User: The target is a bacterial Ig-like domain, group 2, from Bifidobacterium longum: MPAFYAGKRVGKPLLNGHTYNALFNGKLVWPLDRDTVVSIEITDDKGKPLPKSLAVSGTLKLGAKATYADGHVGDLLTTKDVTFTSRDTSTATVSGNTLTWRHGGTILVTATVNGFTSAAASIASA

The starting design is an 88-residue minibinder: SLASRRRRAIYEAVKSSFWDLIDDFDENLGNLDVKAAIRSFKRMRKILNDALKEKGGVRSVEDKRQLAVLSFNLQVVNAILEFLEALQ

In silico complex, binder last:
């Protein structure tokens, strides 16, 4: 039997995932579990920190490491299960996980894993 | 830094106890002691707020990761408390 308090569904046995959604009004990740992504670090494709600058003639292969709600860090993602996005494709593009300049400048890149989008990482041309 | 080390110590202590609290809350939803639940979540909220008020020392990837987890835990605790307070 589902339980209701103040018009919201409460109860573990019958609609437990939906109960958490109703409790959080759909604004928290549903279902609430340890596999919820809470942050993403953007790296190179070897899992090393991004360089602060990249030569205009160079390219950079990107990677991502997700941190989950229980604190564990997932395996490095490069070409699969992650989407990299350039915030300004007129300055630099990302094809798959490869970042390429169109011209010098500064570019912001994000990564998306399981519907969670990272904070932007900044790379300047050199 | 002292702030970073203090936050890390709280993070390690909270890392599993937060989920123990969530599991206990979820298991007892059918027979919820609302006042007891409020006390437990308020204690957790204080611990999380103490860890998060230390804004200095966020330099490494690990520091940022820990803040993200603690911030998420606090969001959940606040949402649960809002629900529980409405039941009284």
């Amino acid at each position: 039997m589902p339980a209701f308090y103040a018009g919201k569904r409460v109860g573990k046995p019958l609609l437990n995932g939906h109960t958490y959604n109703a409790l959080f009004n759909g604004k928290l990740v549903w279902p609430l579990d340890r596999d919820t992504v809470v942050s993403i670090e953007i790296t190179d494709d070897k899992g090393k920190p991004l360089p602060k600058s990249l030569a205009v003639s160079g390219t950079l292969k990107l990677g991502a490491k997700a941190t989950y709600a229980d604190g564990h860090v997932g395996d490095l993602l490069t070409t699969k299960d992650v989407t990299f996005t350039s915030r300004d494709t007129s300055t630099a593009t990302v094809s798959g996980n490869t970042l390429t300049w169109r011209h010098g400048g500064t570019i912001l890149v994000t990564a998306t894993v399981n519907g969670f989008t990272s904070a932007a990482a900044s790379i300047a041309s050199a | 830094s002292l702030a970073s080390r203090r936050r890390r110590a709280i993070y390690e202590a909270v890392k599993s106890s937060f989920w123990d609290l969530i599991d206990d809350f979820d298991e007892n939803l059918g027979n919820l002691d609302v006042k007891a639940a409020i006390r437990s979540f308020k204690r957790m909220r204080k611990i999380l707020n103490d860890a998060l008020k230390e804004k200095g020392g966020v330099r490494s990837v690990e520091d940022k990761r820990q803040l993200a987890v603690l911030s998420f835990n606090l969001q959940v605790v606040n949402a649960i408390l809002e629900f529980l307070e409405a039941l009284q």

Where does it sit?

Reply: Binder helices 1 and 3 cover a largely hydrophobic patch that includes the target's Phe24, Leu32, Val38 and Ala69, with Arg34 and Glu41 nearby. All structures and outcomes here are computed, not measured. Each mutant is compared with the reference, the best design so far.

User: What do A68Q and F72I do in helix 3?

Reply: Predicted affinity decreases sharply, and no reliable binding mode emerges. In the reference, Ala68 touches target Val38, while Phe72 spans target Leu32, Thr36, Val38 and Ala69. Isoleucine may underfill that space, or glutamine may crowd it.

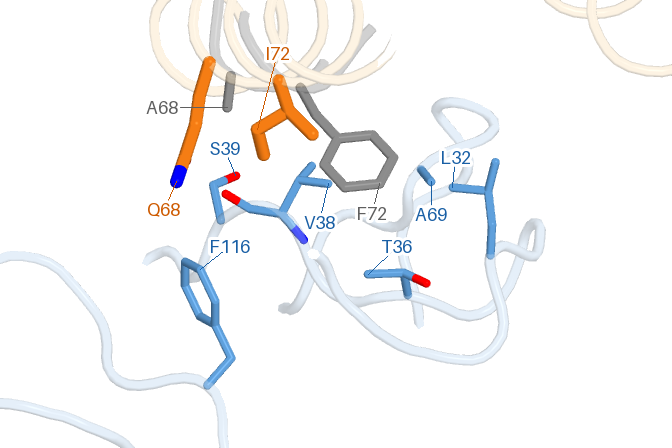
F72I and A68Q on the reference pose near target Leu32 and Val38, with old side chains gray, new ones orange and target residues blue. The close-ups each come from a single predicted structure, whose polar contacts are dashed; the text counts only contacts that most of the models share.

User: And D26E and E27Q in helix 1, with V69M in helix 3?

Reply: This mutant underperforms in silico. Residue 26 trades target Tyr20 for Trp30, and residue 27 stays free. The longer Met69 settles against target Val38, Thr67 and Gly71, but the binder moves and its Ala68 loses Val38, possibly offsetting that gain.

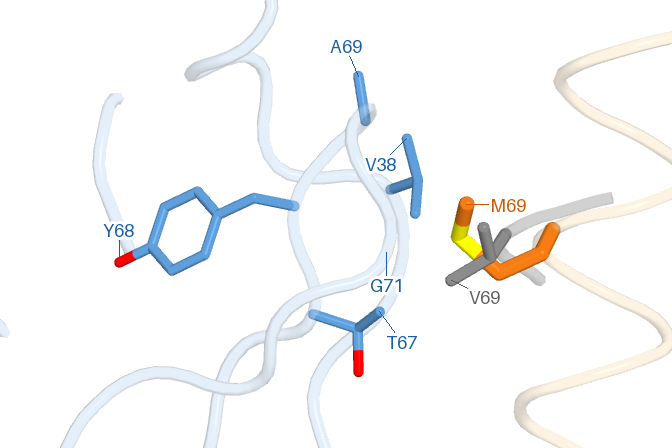
V69M beside target Val38, Thr67 and Gly71.

User: What about W19V and I22L in helix 1?

Reply: Predicted affinity decreases greatly, with no dependable placement. Trp19 normally covers target Leu32, Asp33, Arg34, Ala69 and Asp70, and Ile22 meets Leu32. Valine probably cannot fill in for the broad ring, though leucine may contribute.

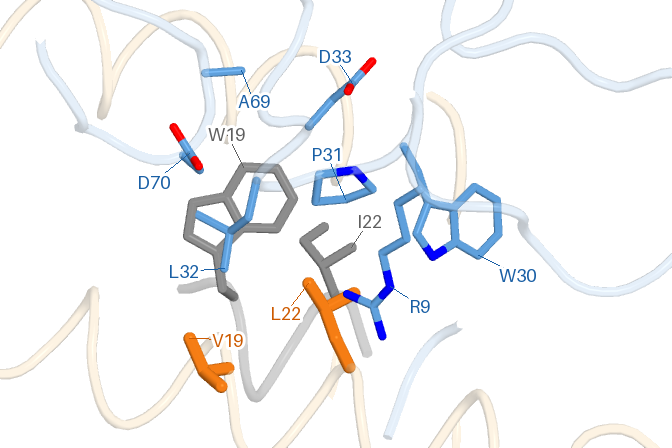
W19V and I22L near target Leu32, Ala69 and Asp70.

User: F25Y, L29G and V76A?

Reply: The mutant underperforms in silico and docks differently. Tyr25 in helix 1 only grazes the target, and loop residue 29 stays unengaged. In helix 3, residue 76 swaps target Leu32 for Trp30, perhaps because alanine offers less hydrophobic reach.

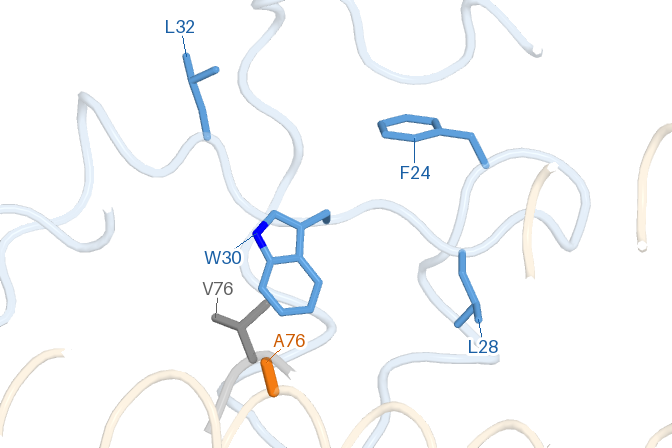
V76A among target Phe24, Leu28, Trp30 and Leu32.

User: How do D23F and F25E fare in helix 1?

Reply: They bring a large decrease in predicted affinity and leave the docking uncertain. Phenylalanine cannot reproduce Asp23's salt bridge to target Arg34, a plausible cause. Phe25 has no stable target contact to lose, though a charge there might disturb the binder.

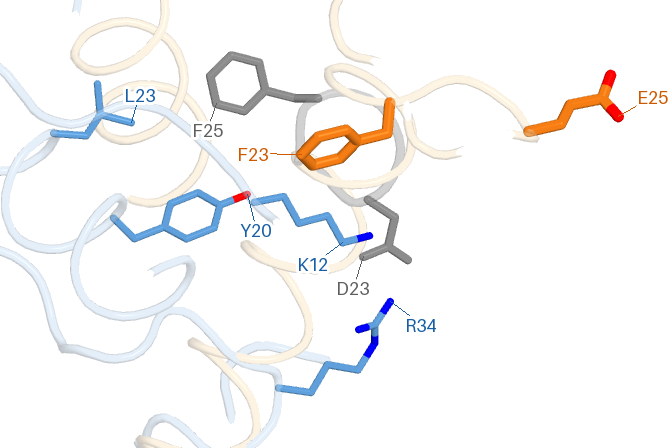
D23F and F25E on the reference pose, near target Tyr20 and Arg34.

User: Then I22D, V69R and F83D?

Reply: This one underperforms badly in silico, without a credible pose. Ile22 and Phe83 normally rest against target Leu32 and Leu23, while Val69 skims the surface around target Val38. All three become charged, which likely suits such nonpolar surroundings poorly.

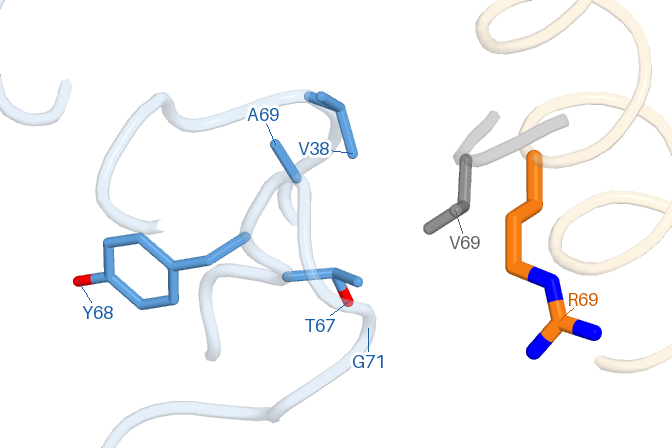
V69R on the reference pose, beside target Val38 and Thr67.

User: What happens with F25W and L29I?

Reply: Predicted affinity increases, making this the reference. Both positions previously lack steady contacts. Now the Trp25 indole hydrogen-bonds to the backbone of target Val29, and Ile29 leans on target Trp30. These additions seem to outweigh losses elsewhere, including binder Arg65's hydrogen bond to target Thr67.

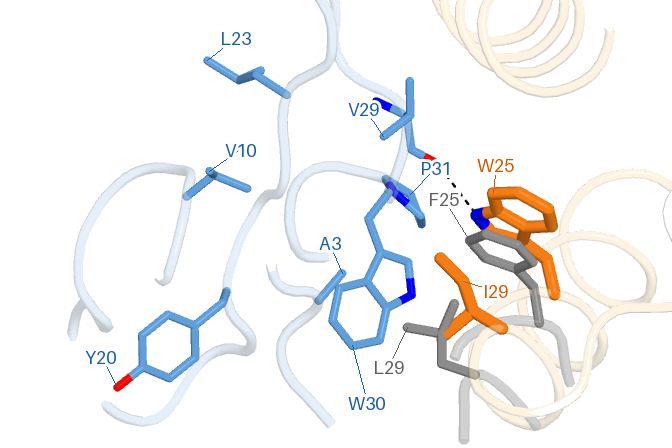
F25W and L29I near target Val29 and Trp30.

User: From there, D23Y, I29V and A86G?

Reply: Predicted affinity decreases steeply. Each replacement gives up a target partner: Arg34 for residue 23, Trp30 for residue 29, and Phe24 for residue 86, late in helix 3. Trp25's hydrogen bond also goes, so no single cause stands out.

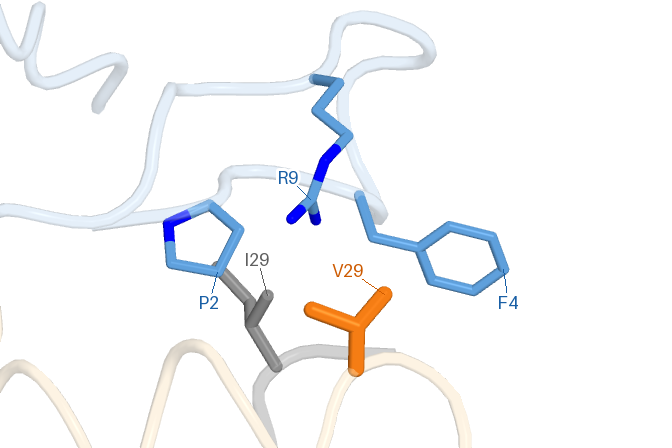
I29V with the old binder laid onto the new pose, near target Pro2, Phe4 and Arg9.

User: I29M with A79P?

Reply: The pair underperforms in silico. Met29 leaves target Trp30, and residue 79 exchanges its contact with target Lys27 for a brush against target Val29. Proline may distort helix 3, where Phe72 also loses target Leu32.

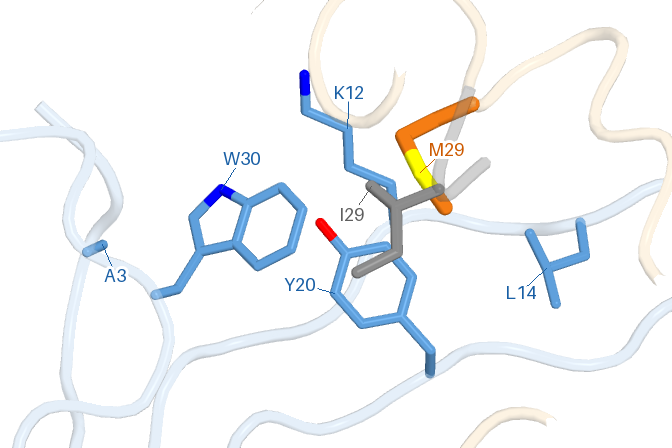
I29M near target Tyr20 and Trp30.

User: What about W19Y, I29V and F72I?

Reply: The mutant falls far behind, with much decreased predicted affinity and no trustworthy pose. Smaller side chains replace Trp19 at target Arg34, Ile29 at target Trp30, and Phe72 at target Val38. Lost hydrophobic coverage is a reasonable explanation.

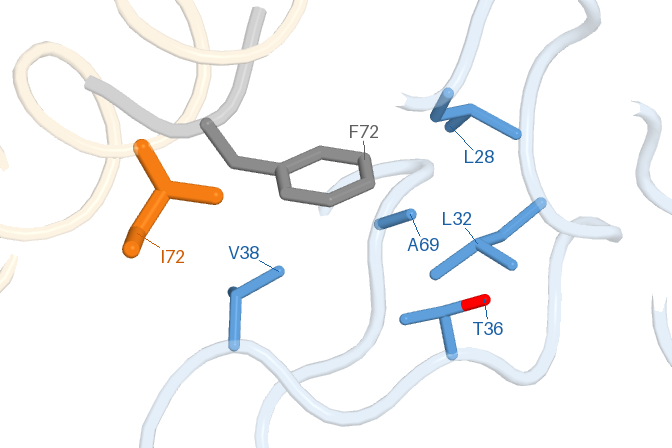
F72I on the reference pose, among target Leu32, Val38 and Ala69.

User: And Y11R in helix 1, with A79Y and E82A in helix 3?

Reply: Predicted affinity decreases. Ala79's contact with target Lys27 disappears, as do the faint contacts of Tyr11 and Glu82. Tyrosine may be too bulky at 79, and the repositioned binder also loses Trp25's hydrogen bond.

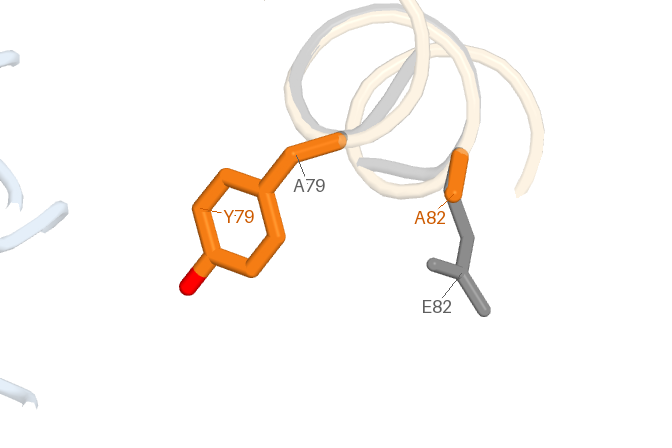
A79Y and E82A, with the old binder laid onto the new pose and no target residue close enough to draw.

User: How about W25F, F72Y and N73Y?

Reply: This mutant outperforms in silico and becomes the reference. The restored Phe25 trades the hydrogen bond for contact with target Trp30. Tyr72 keeps target Thr36, Val38 and Ala69, though not Leu32. Where Asn73 only grazes target Ala69, Tyr73 lies against it and hydrogen-bonds to its backbone, plausibly helping.

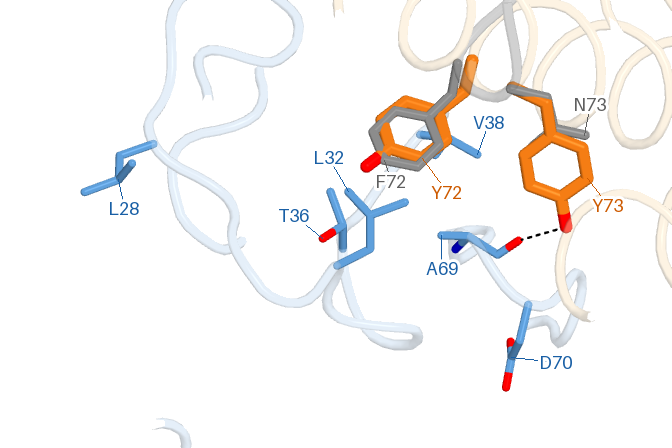
F72Y and N73Y near target Thr36, Val38 and Ala69.

User: R65N and V69S in helix 3?

Reply: Predicted affinity decreases substantially. Arg65 in the reference forms a salt bridge with target Glu41 and touches target Val73. Asn65 instead hydrogen-bonds to target Ser39 and Thr67, apparently a poor exchange. Ser69 remains peripheral, although its polarity could matter too.

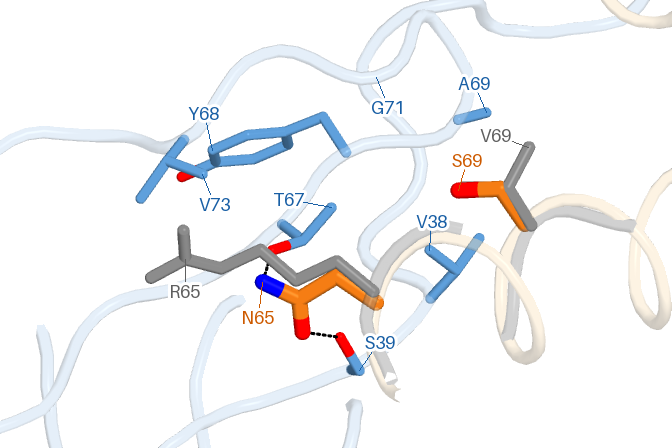
R65N and V69S near target Val38, Ser39 and Thr67.

User: What do G30D and L32I do in the loop after helix 1?

Reply: They outperform in silico, giving a new reference. Asp30, unlike the glycine, brushes target Arg9, Pro13 and Leu14, while residue 32 stays off the target. The benefit may be indirect: as the binder resettles, its Ile22, Val61 and Val76 gain target Trp30, Glu41 and Leu28, respectively.

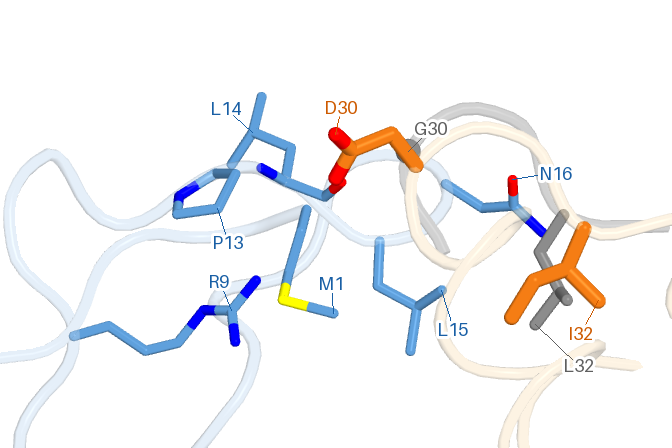
G30D and L32I near target Arg9, Pro13 and Leu14.

User: And I32M, A79G and I80F?

Reply: Predicted affinity decreases. The previously free residue 32 reaches target Leu15 and Asn16, but residue 79 leaves target Leu28, and residue 80 swaps target Phe24 and Trp30 for Leu23. Binder residues 22, 25 and 26 also lose Trp30, which probably outweighs the new contacts.

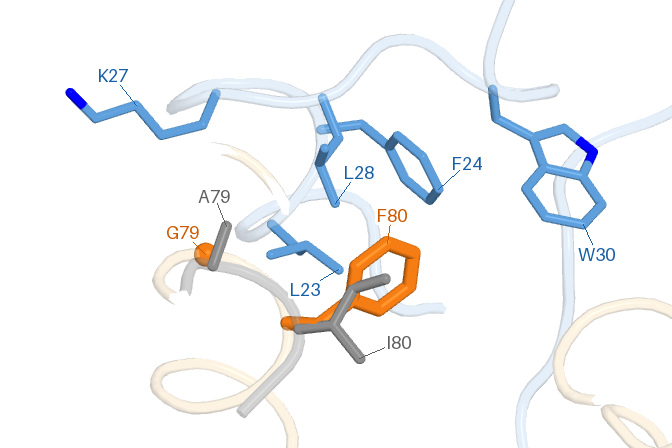
A79G and I80F near target Leu23, Phe24, Leu28 and Trp30.

User: D30K in the loop, with V61R and A68I in helix 3?

Reply: The mutant underperforms in silico. Arg61 turns a simple contact with target Glu41 into a salt bridge, but approaches the like-charged target Lys65. Lys30 drops the loop's light contacts, residue 68 moves from target Val38 to Ser39, and Tyr72 loses target Thr36. Repulsion and crowding may both contribute.

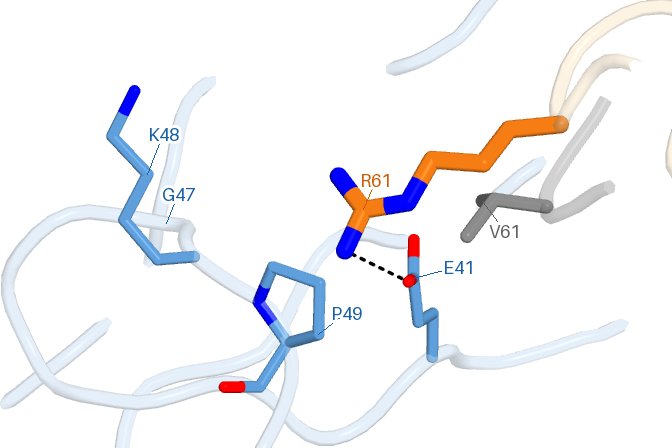
V61R near target Glu41 and Pro49.

User: Which design is best overall?

Reply: The one carrying L29I, G30D, L32I, F72Y and N73Y. It far outperforms the start in silico, with a confidently predicted interface: SLASRRRRAIYEAVKSSFWDLIDDFDENIDNIDVKAAIRSFKRMRKILNDALKEKGGVRSVEDKRQLAVLSYYLQVVNAILEFLEALQ

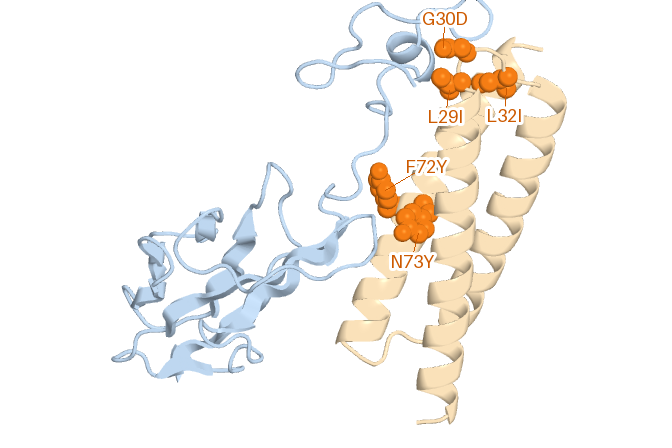
The final complex, with the target pale blue, the binder pale orange and side chains differing from the start as orange spheres.

User: So what does this target want from a binder?

Reply: The predictions favor an aromatic, hydrophobic core: binder Trp19 over target Leu32 and Arg34, an aromatic ring at 72 against target Val38, and Tyr73 bonded to the target's Ala69 backbone. Binder Ile22, Phe25, Asp26 and Ile80 surround target Trp30, while nonpolar Val76, Ala79 and Phe83 extend coverage across target Leu28, Leu23 and Phe24.

They also favor three salt bridges: binder Asp23 to target Arg34, binder Arg65 to target Glu41, and binder Glu82 to target Lys27.

Mutants that shrink residues 19 or 72, put charges on the hydrophobic face, remove the charge at 23 or 65, or replace the small alanines at 68 or 79 all have lower predicted affinity. Because replacements always come in groups, these preferences remain inferences.